# Nanobody variants against a halobacterial output domain

A loop proline, its rigid ring a natural partner for nonpolar side chains, marked the site on this target, a halobacterial output domain-containing protein from Natrialbaceae. All structures and all effects of the edits were computed, not measured.

Target sequence: MATEHHRNDIGGNSSTDEQTYVFSPEKAPSLAVVEAVASASETDPTAIPPLYDAIEPDALDATFESASSQPGATRRVSFSYDGFDVTVDGGPAVTVTLE

Starting nanobody: QVQLQESGGGLVQPGGSLRLSCAASGFTSGKTILSWVRQAPGEGREWVSWINEDSGSTYYADSVKGRFTIARDNVKNTLYLLMDSLKSDDTAVYYCAKLVFPPRGGPGKIYWGQGTQVTVSS

Modelled complex:
Amino acid sequence: MATEHHRNDIGGNSSTDEQTYVFSPEKAPSLAVVEAVASASETDPTAIPPLYDAIEPDALDATFESASSQPGATRRVSFSYDGFDVTVDGGPAVTVTLE
Amino acid sequence: QVQLQESGGGLVQPGGSLRLSCAASGFTSGKTILSWVRQAPGEGREWVSWINEDSGSTYYADSVKGRFTIARDNVKNTLYLLMDSLKSDDTAVYYCAKLVFPPRGGPGKIYWGQGTQVTVSS
């Protein structure tokens, strides 16, 4: 067996609070972050703090538009929002990791 | 249940060629991206190439652009990675990955294969 079978196991029964959400590459990263945090908090999106209190949403989105054109590199942005450590990764998807 | 099984890896000399295959089974509903990911010893996973099934658009990491070709055979439900002009830096375990996104715009899911070893050595 060349690989361990525990991809979703980390999210399902991990001792850490890390959760990973994968969104379509067309999804704006700012929207992906809000949706991921709302899901992780089990909270109405209108009840969580506005994203702009943590990071400028247009600047976040623009970062990943540039990254999608970069040679083979995946951009990564990390910041604190609504009690989570948020990491956003580009690539074939917009990936949001909440810790 | 979605299952992905890679094959076609092996030992090859620099400048050589290989064709990797990923046989897919199981039904998924939604938009899909089919991809190849590699992991070299002591390194993290690296996206190598992917194809957006809706648009047919293909993408390549700069490290492989011009040398690798991704292709899909819809009749066989098989994803291919044609690797030419192989270098020692291409040595890695290669994984097939299927990303599935729900039509309503929520979070998607990644399905992983078990991987196939490619070794480029003189």

Numbering ran sequentially along each chain, not by an antibody scheme. That proline, target P92, initially met binder I33, W47, W50 and L99, while CDR3 lay along target Y21 to K27. Each design was compared with the parent sequence, meaning the best so far.

## 1. Positions 33 and 106

The binder was altered by I to M at position 33 and G to L at position 106, and its predicted grip loosened. In CDR1, I33 had rested against target P25 and P92, while G106 in CDR3 had grazed target V22, F23 and E35. The variant could not be placed reliably, leaving the cause open.

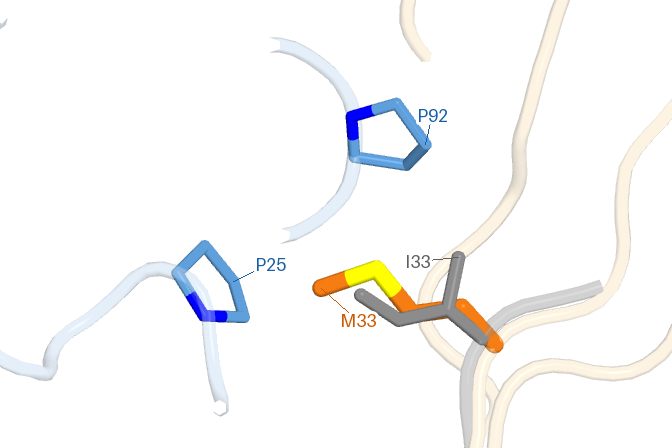
I to M at position 33 is overlaid on the parent pose, with the old side chain gray, the new one orange and target P25 and P92 blue. Only one of the repeated predictions is pictured each time, with dashes for its possible hydrogen bonds; the text counts only contacts that most of the models share.

## 2. Positions 105 and 106

Swapped into the parent sequence, G to Y at position 105 and G to M at position 106 impaired predicted binding. The binder's G105 backbone had hydrogen-bonded to target K27. The new pose was uncertain, but this part of CDR3 may have needed glycine's flexibility.

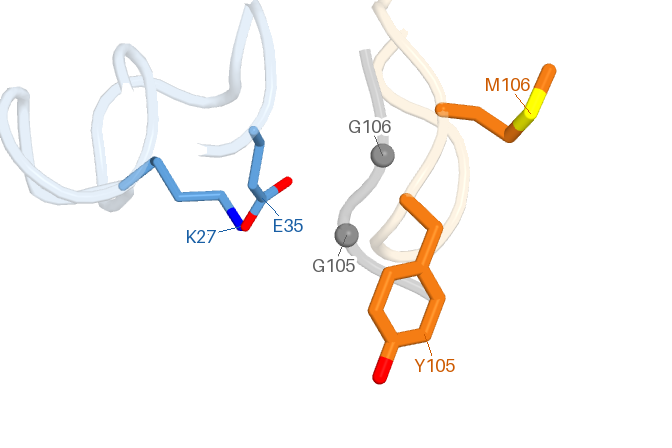
G to Y at position 105 and G to M at position 106 are overlaid on the parent pose near target K27 and E35.

## 3. Positions 52 and 108

The variant with N to D at position 52 and G to S at position 108 was a weaker predicted binder. N52 in CDR2 had lacked a steady partner, whereas G108 in CDR3 had hydrogen-bonded to target V22, backbone to backbone. No dependable pose emerged, and neither edit could be singled out.

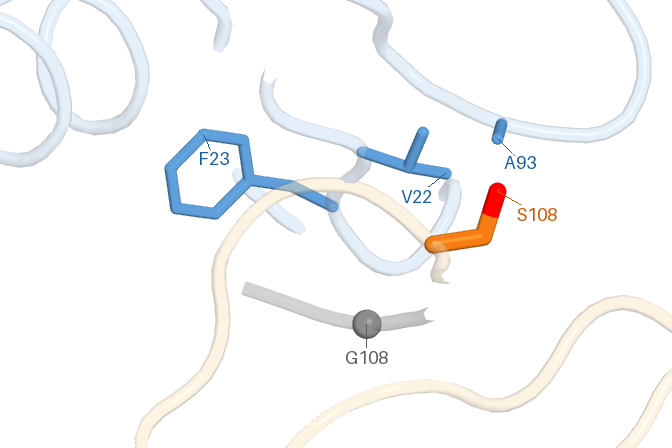
G to S at position 108 is overlaid on the parent pose near target V22, F23 and A93.

## 4. Positions 50 and 105

With W to S at position 50 and G to D at position 105, the modelled grip loosened sharply. W50 in CDR2 had covered target G91 and P92, and binder G105 had bonded to target K27. What replaced those contacts was unresolved.

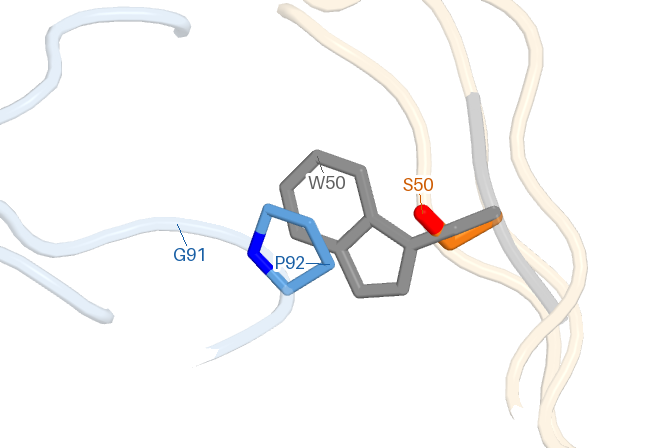
W to S at position 50 is overlaid on the parent pose near target G91 and P92.

## 5. Position 50

On its own, W to S at position 50 greatly impaired predicted binding. The binder had no clear placement, plausibly because small, polar serine could not replace the indole against target G91 and P92, and nothing else compensated.

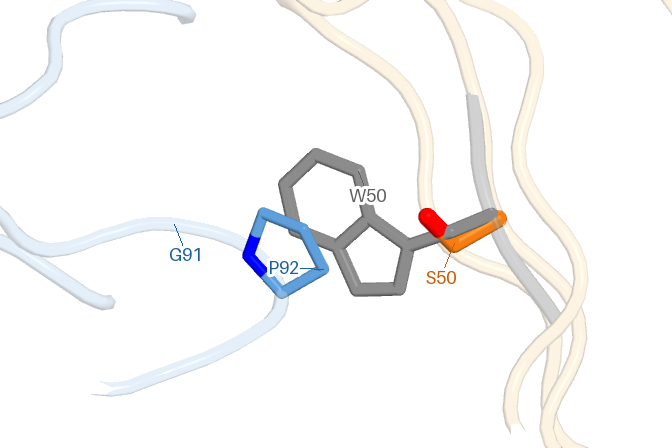
Target G91 and P92 accompany W to S at position 50, overlaid on the parent pose.

## 6. Positions 50 and 106

The design with W to M at position 50 and G to L at position 106 was a far weaker predicted binder. It gave up both the flat ring over target P92 and a flexible CDR3 glycine. Its pose was too uncertain to show which mattered more.

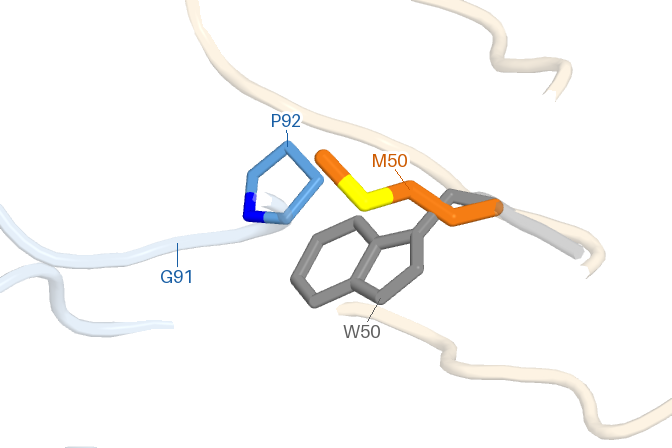
W to M at position 50 is overlaid on the parent pose beside target G91 and P92.

## 7. Position 108

The binder was altered by G to V at position 108, and its expected grip slackened greatly. No trustworthy pose remained. Valine branches close to the backbone and may have obstructed the hydrogen bond to the target strand at V22.

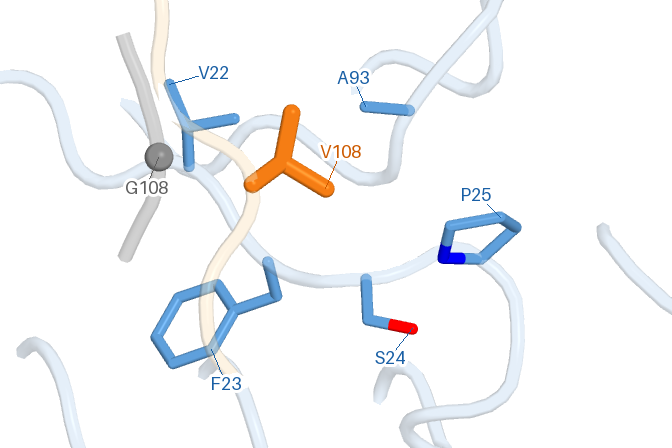
G to V at position 108 appears with target V22 to P25 and A93.

## 8. Positions 50 and 108

Together, W to S at position 50 and G to A at position 108 left predicted binding about the same, and the parent sequence stayed. In a shifted pose, binder S50 and Y59 touched target P92, while binder A108 kept the backbone bond and added packing against target V22. Since S50 alone had fared badly, alanine apparently compensated.

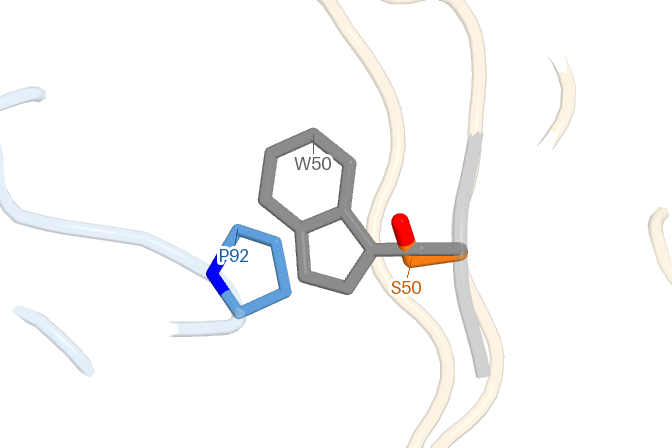
W to S at position 50 appears beside target P92, with the old binder laid onto the new pose.

## 9. Positions 33 and 101

The variant with I to M at position 33 and F to N at position 101 was computed to be a far weaker binder. F101 in CDR3 had spanned target V22 to P25 and A93, a patch that polar asparagine would probably cover poorly. The pose was unresolved, and binder M33 may have contributed.

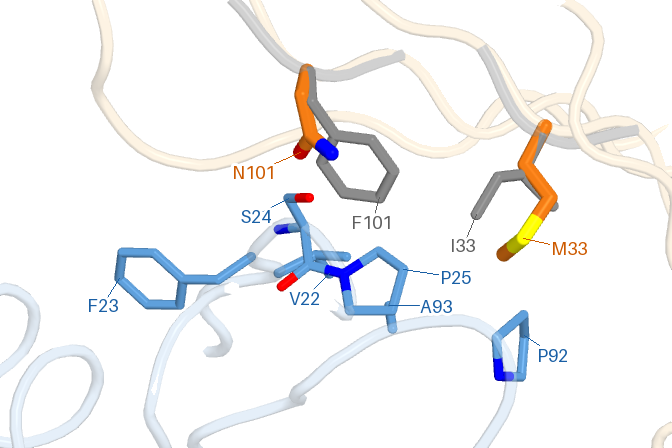
F to N at position 101 and I to M at position 33 are overlaid on the parent pose near target V22 to P25, P92 and A93.

## 10. Positions 101 and 108

After F to I at position 101 and G to W at position 108, the predicted grip was much looser. No reliable placement was found. Losing the ring against target V22 to P25, or crowding the backbone bond to V22, could each have been responsible.

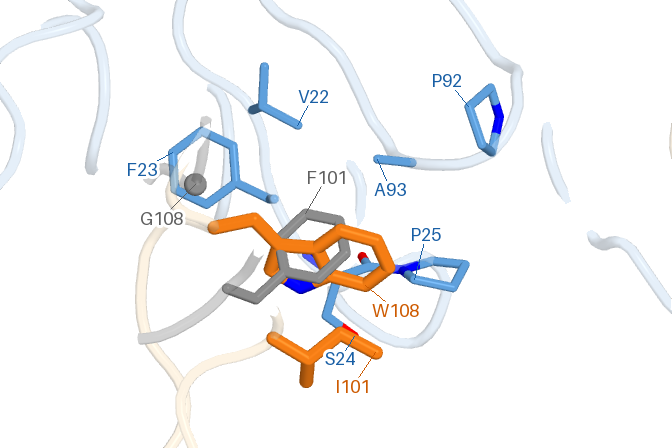
G to W at position 108 and F to I at position 101 appear with target V22 to P25, P92 and A93.

## 11. Positions 50 and 52

Swapped in together, W to V at position 50 and N to Y at position 52 boosted predicted binding, giving a new parent sequence. Valine still touched target P92, while tyrosine lay against target P25 and P92 and hydrogen-bonded to the latter's backbone. The pose shifted, adding a backbone bond from binder G106 to target E35. Shrinking one side chain may have made room for the other.

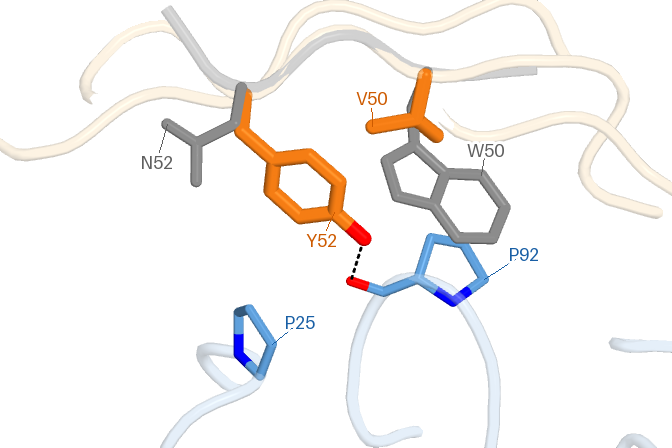
W to V at position 50 and N to Y at position 52 appear near target P25 and P92, with the old binder laid onto the new pose.

## 12. Positions 101 and 110

The design with F to I at position 101 and I to V at position 110 was a much weaker predicted binder. Both CDR3 residues had touched target V22, with F101 also reaching target F23 and S24. Smaller side chains perhaps covered this stretch poorly, though the pose was uncertain.

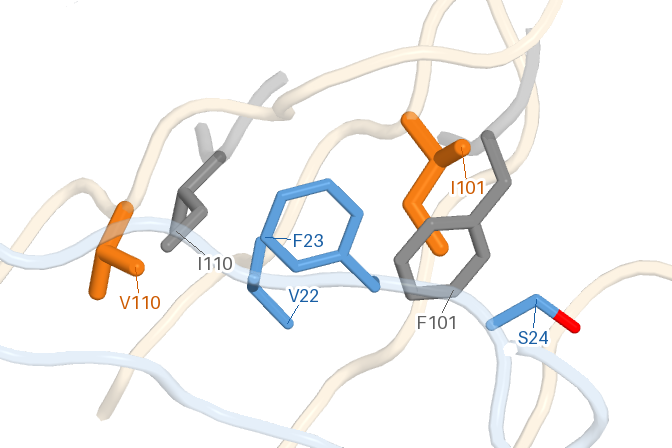
F to I at position 101 and I to V at position 110 appear with target V22, F23 and S24.

## 13. Positions 52 and 59

The binder was altered by Y to V at position 52 and Y to L at position 59, and its modelled grip loosened greatly. As the pose moved, valine lost tyrosine's contacts with target P25 and P92. Leucine, also in CDR2, kept target P71 but lost P92 and a hydrogen bond to target N8.

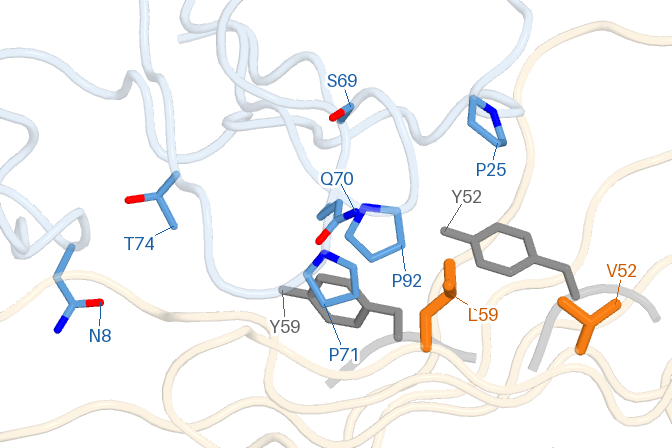
Y to L at position 59 and Y to V at position 52 appear with target residues including N8, P25, P71 and P92.

## 14. Positions 52 and 104

Introducing Y to N at position 52 and R to L at position 104 impaired predicted binding. The pose shifted, and asparagine held neither target P25 nor P92. Binder position 104 had no steady contact before or after, making the lost tyrosine the likelier cause.

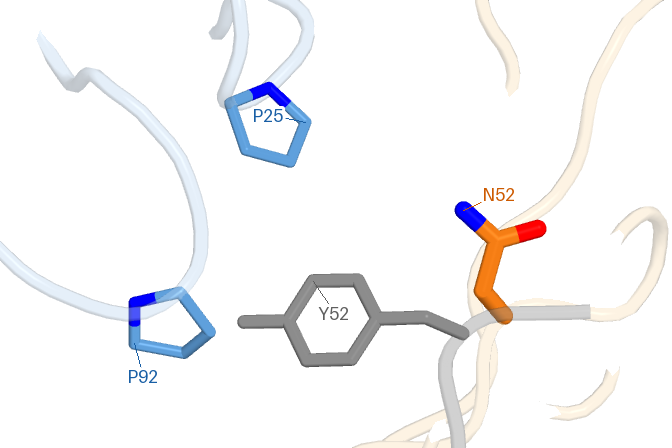
Y to N at position 52 appears with target P25 and P92.

## 15. Position 108

The variant with G to A at position 108 was a stronger predicted binder and became the parent sequence. The backbone bond to target V22 persisted, while binder F101 lost touch with that residue, so contacts did not explain the gain. Alanine may have stiffened the loop without valine's bulk.

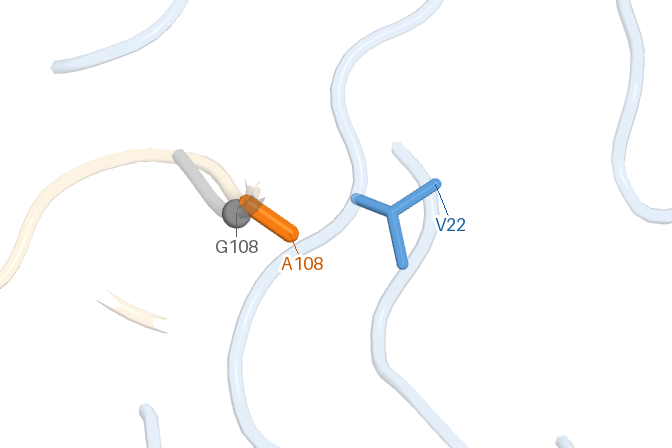
G to A at position 108 appears beside target V22.

## 16. Position 50

With V to W at position 50, the predicted grip loosened sharply. Tryptophan still met target P92, but the binder shifted and its framework lost contacts with target N8 and I10. The large ring, tolerated beside binder N52, perhaps competed for space with Y52.

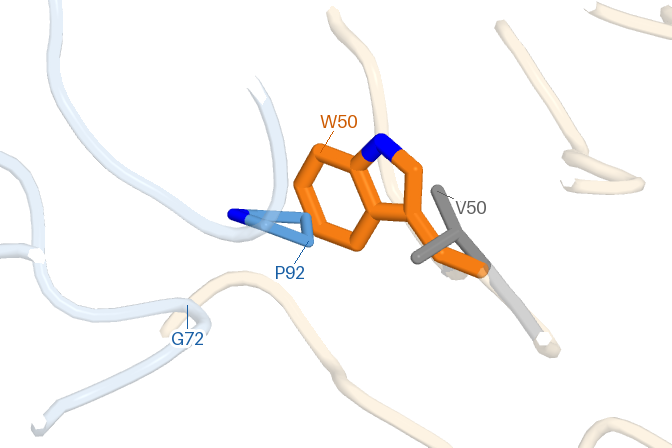
V to W at position 50 appears near target G72 and P92, with the old binder laid onto the new pose.

## 17. Positions 33 and 52

Swapped into the parent sequence, I to A at position 33 and Y to I at position 52 boosted predicted binding, and both were carried forward. Alanine gave up marginal contacts, and isoleucine kept target P25 but lost P92. The binder resettled, losing framework contacts with target N8 and I10 but bringing its V50 and Y59 onto target P25 and its W47 onto target A93. The smaller pair may have allowed a closer fit.

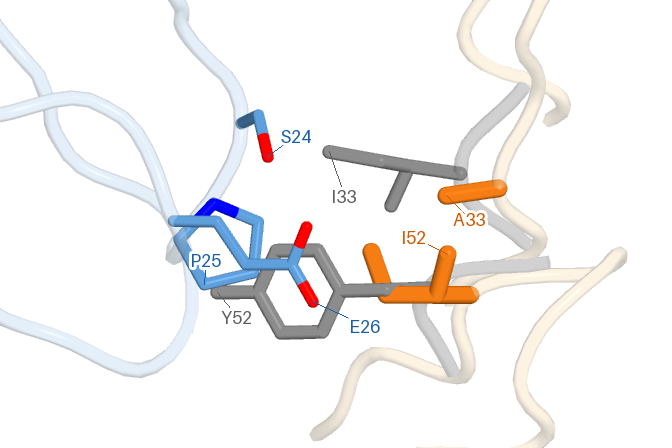
Y to I at position 52 and I to A at position 33 appear near target S24, P25 and E26, with the old binder laid onto the new pose.

## 18. Position 106

The design with G to M at position 106 was a far weaker predicted binder. The backbone hydrogen bond to E35 in the target helix disappeared, and methionine only brushed target F23. Glycine probably permitted the close approach that bond required.

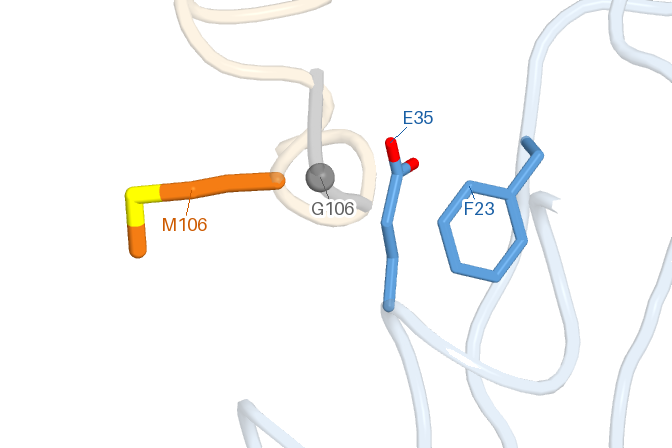
G to M at position 106 appears with target F23 and E35.

## 19. Positions 31 and 50

After K to T at position 31 and V to S at position 50, the expected grip was far looser. K31 in CDR1 had only skimmed target E26, whereas binder V50 had pressed against target P25 and P92. Lost nonpolar packing seemed the likelier cause, but the edits came together and the pose was unresolved.

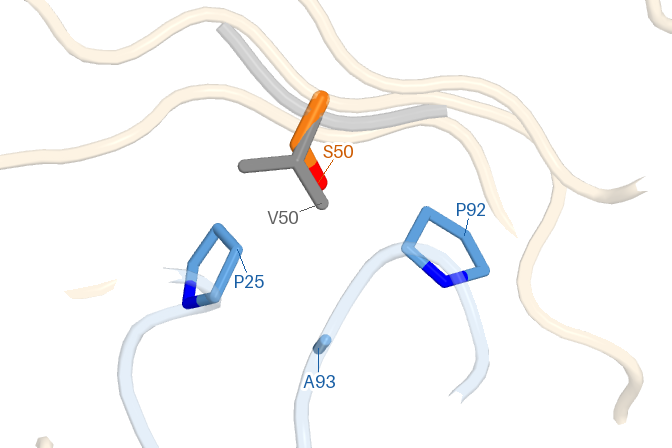
V to S at position 50 is overlaid on the parent pose near target P25, P92 and A93.

## What the predictions favored

Design 17 was the best overall, predicted to bind far better than the start and with a confidently modelled interface. It carried A33, V50, I52 and A108.

Final sequence: QVQLQESGGGLVQPGGSLRLSCAASGFTSGKTALSWVRQAPGEGREWVSVIIEDSGSTYYADSVKGRFTIARDNVKNTLYLLMDSLKSDDTAVYYCAKLVFPPRGGPAKIYWGQGTQVTVSS

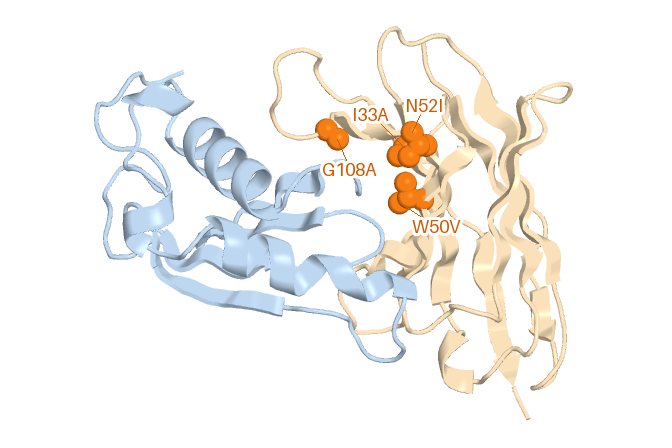
The final complex shows the target in pale blue and the binder in pale orange, with side chains that differ from the start as orange spheres.

The predictions favored nonpolar cover for target P25 and P92, shared among binder W47, V50, I52 and Y59, with Y59 also hydrogen-bonding to target E26. Sizes appeared to matter in combination, since tryptophan at position 50 served the start but harmed a later design.

In CDR3, they favored aromatic F101 by target S24, glycine at 106 for the bond to target E35, and alanine at 108 for backbone pairing with target V22. Binder P107 and I110 added nonpolar packing along the target strand. The predictions argued against bulk at 106 or 108 and uncompensated serine at 50. Designs lacking F101 also fared badly, although each carried a second edit.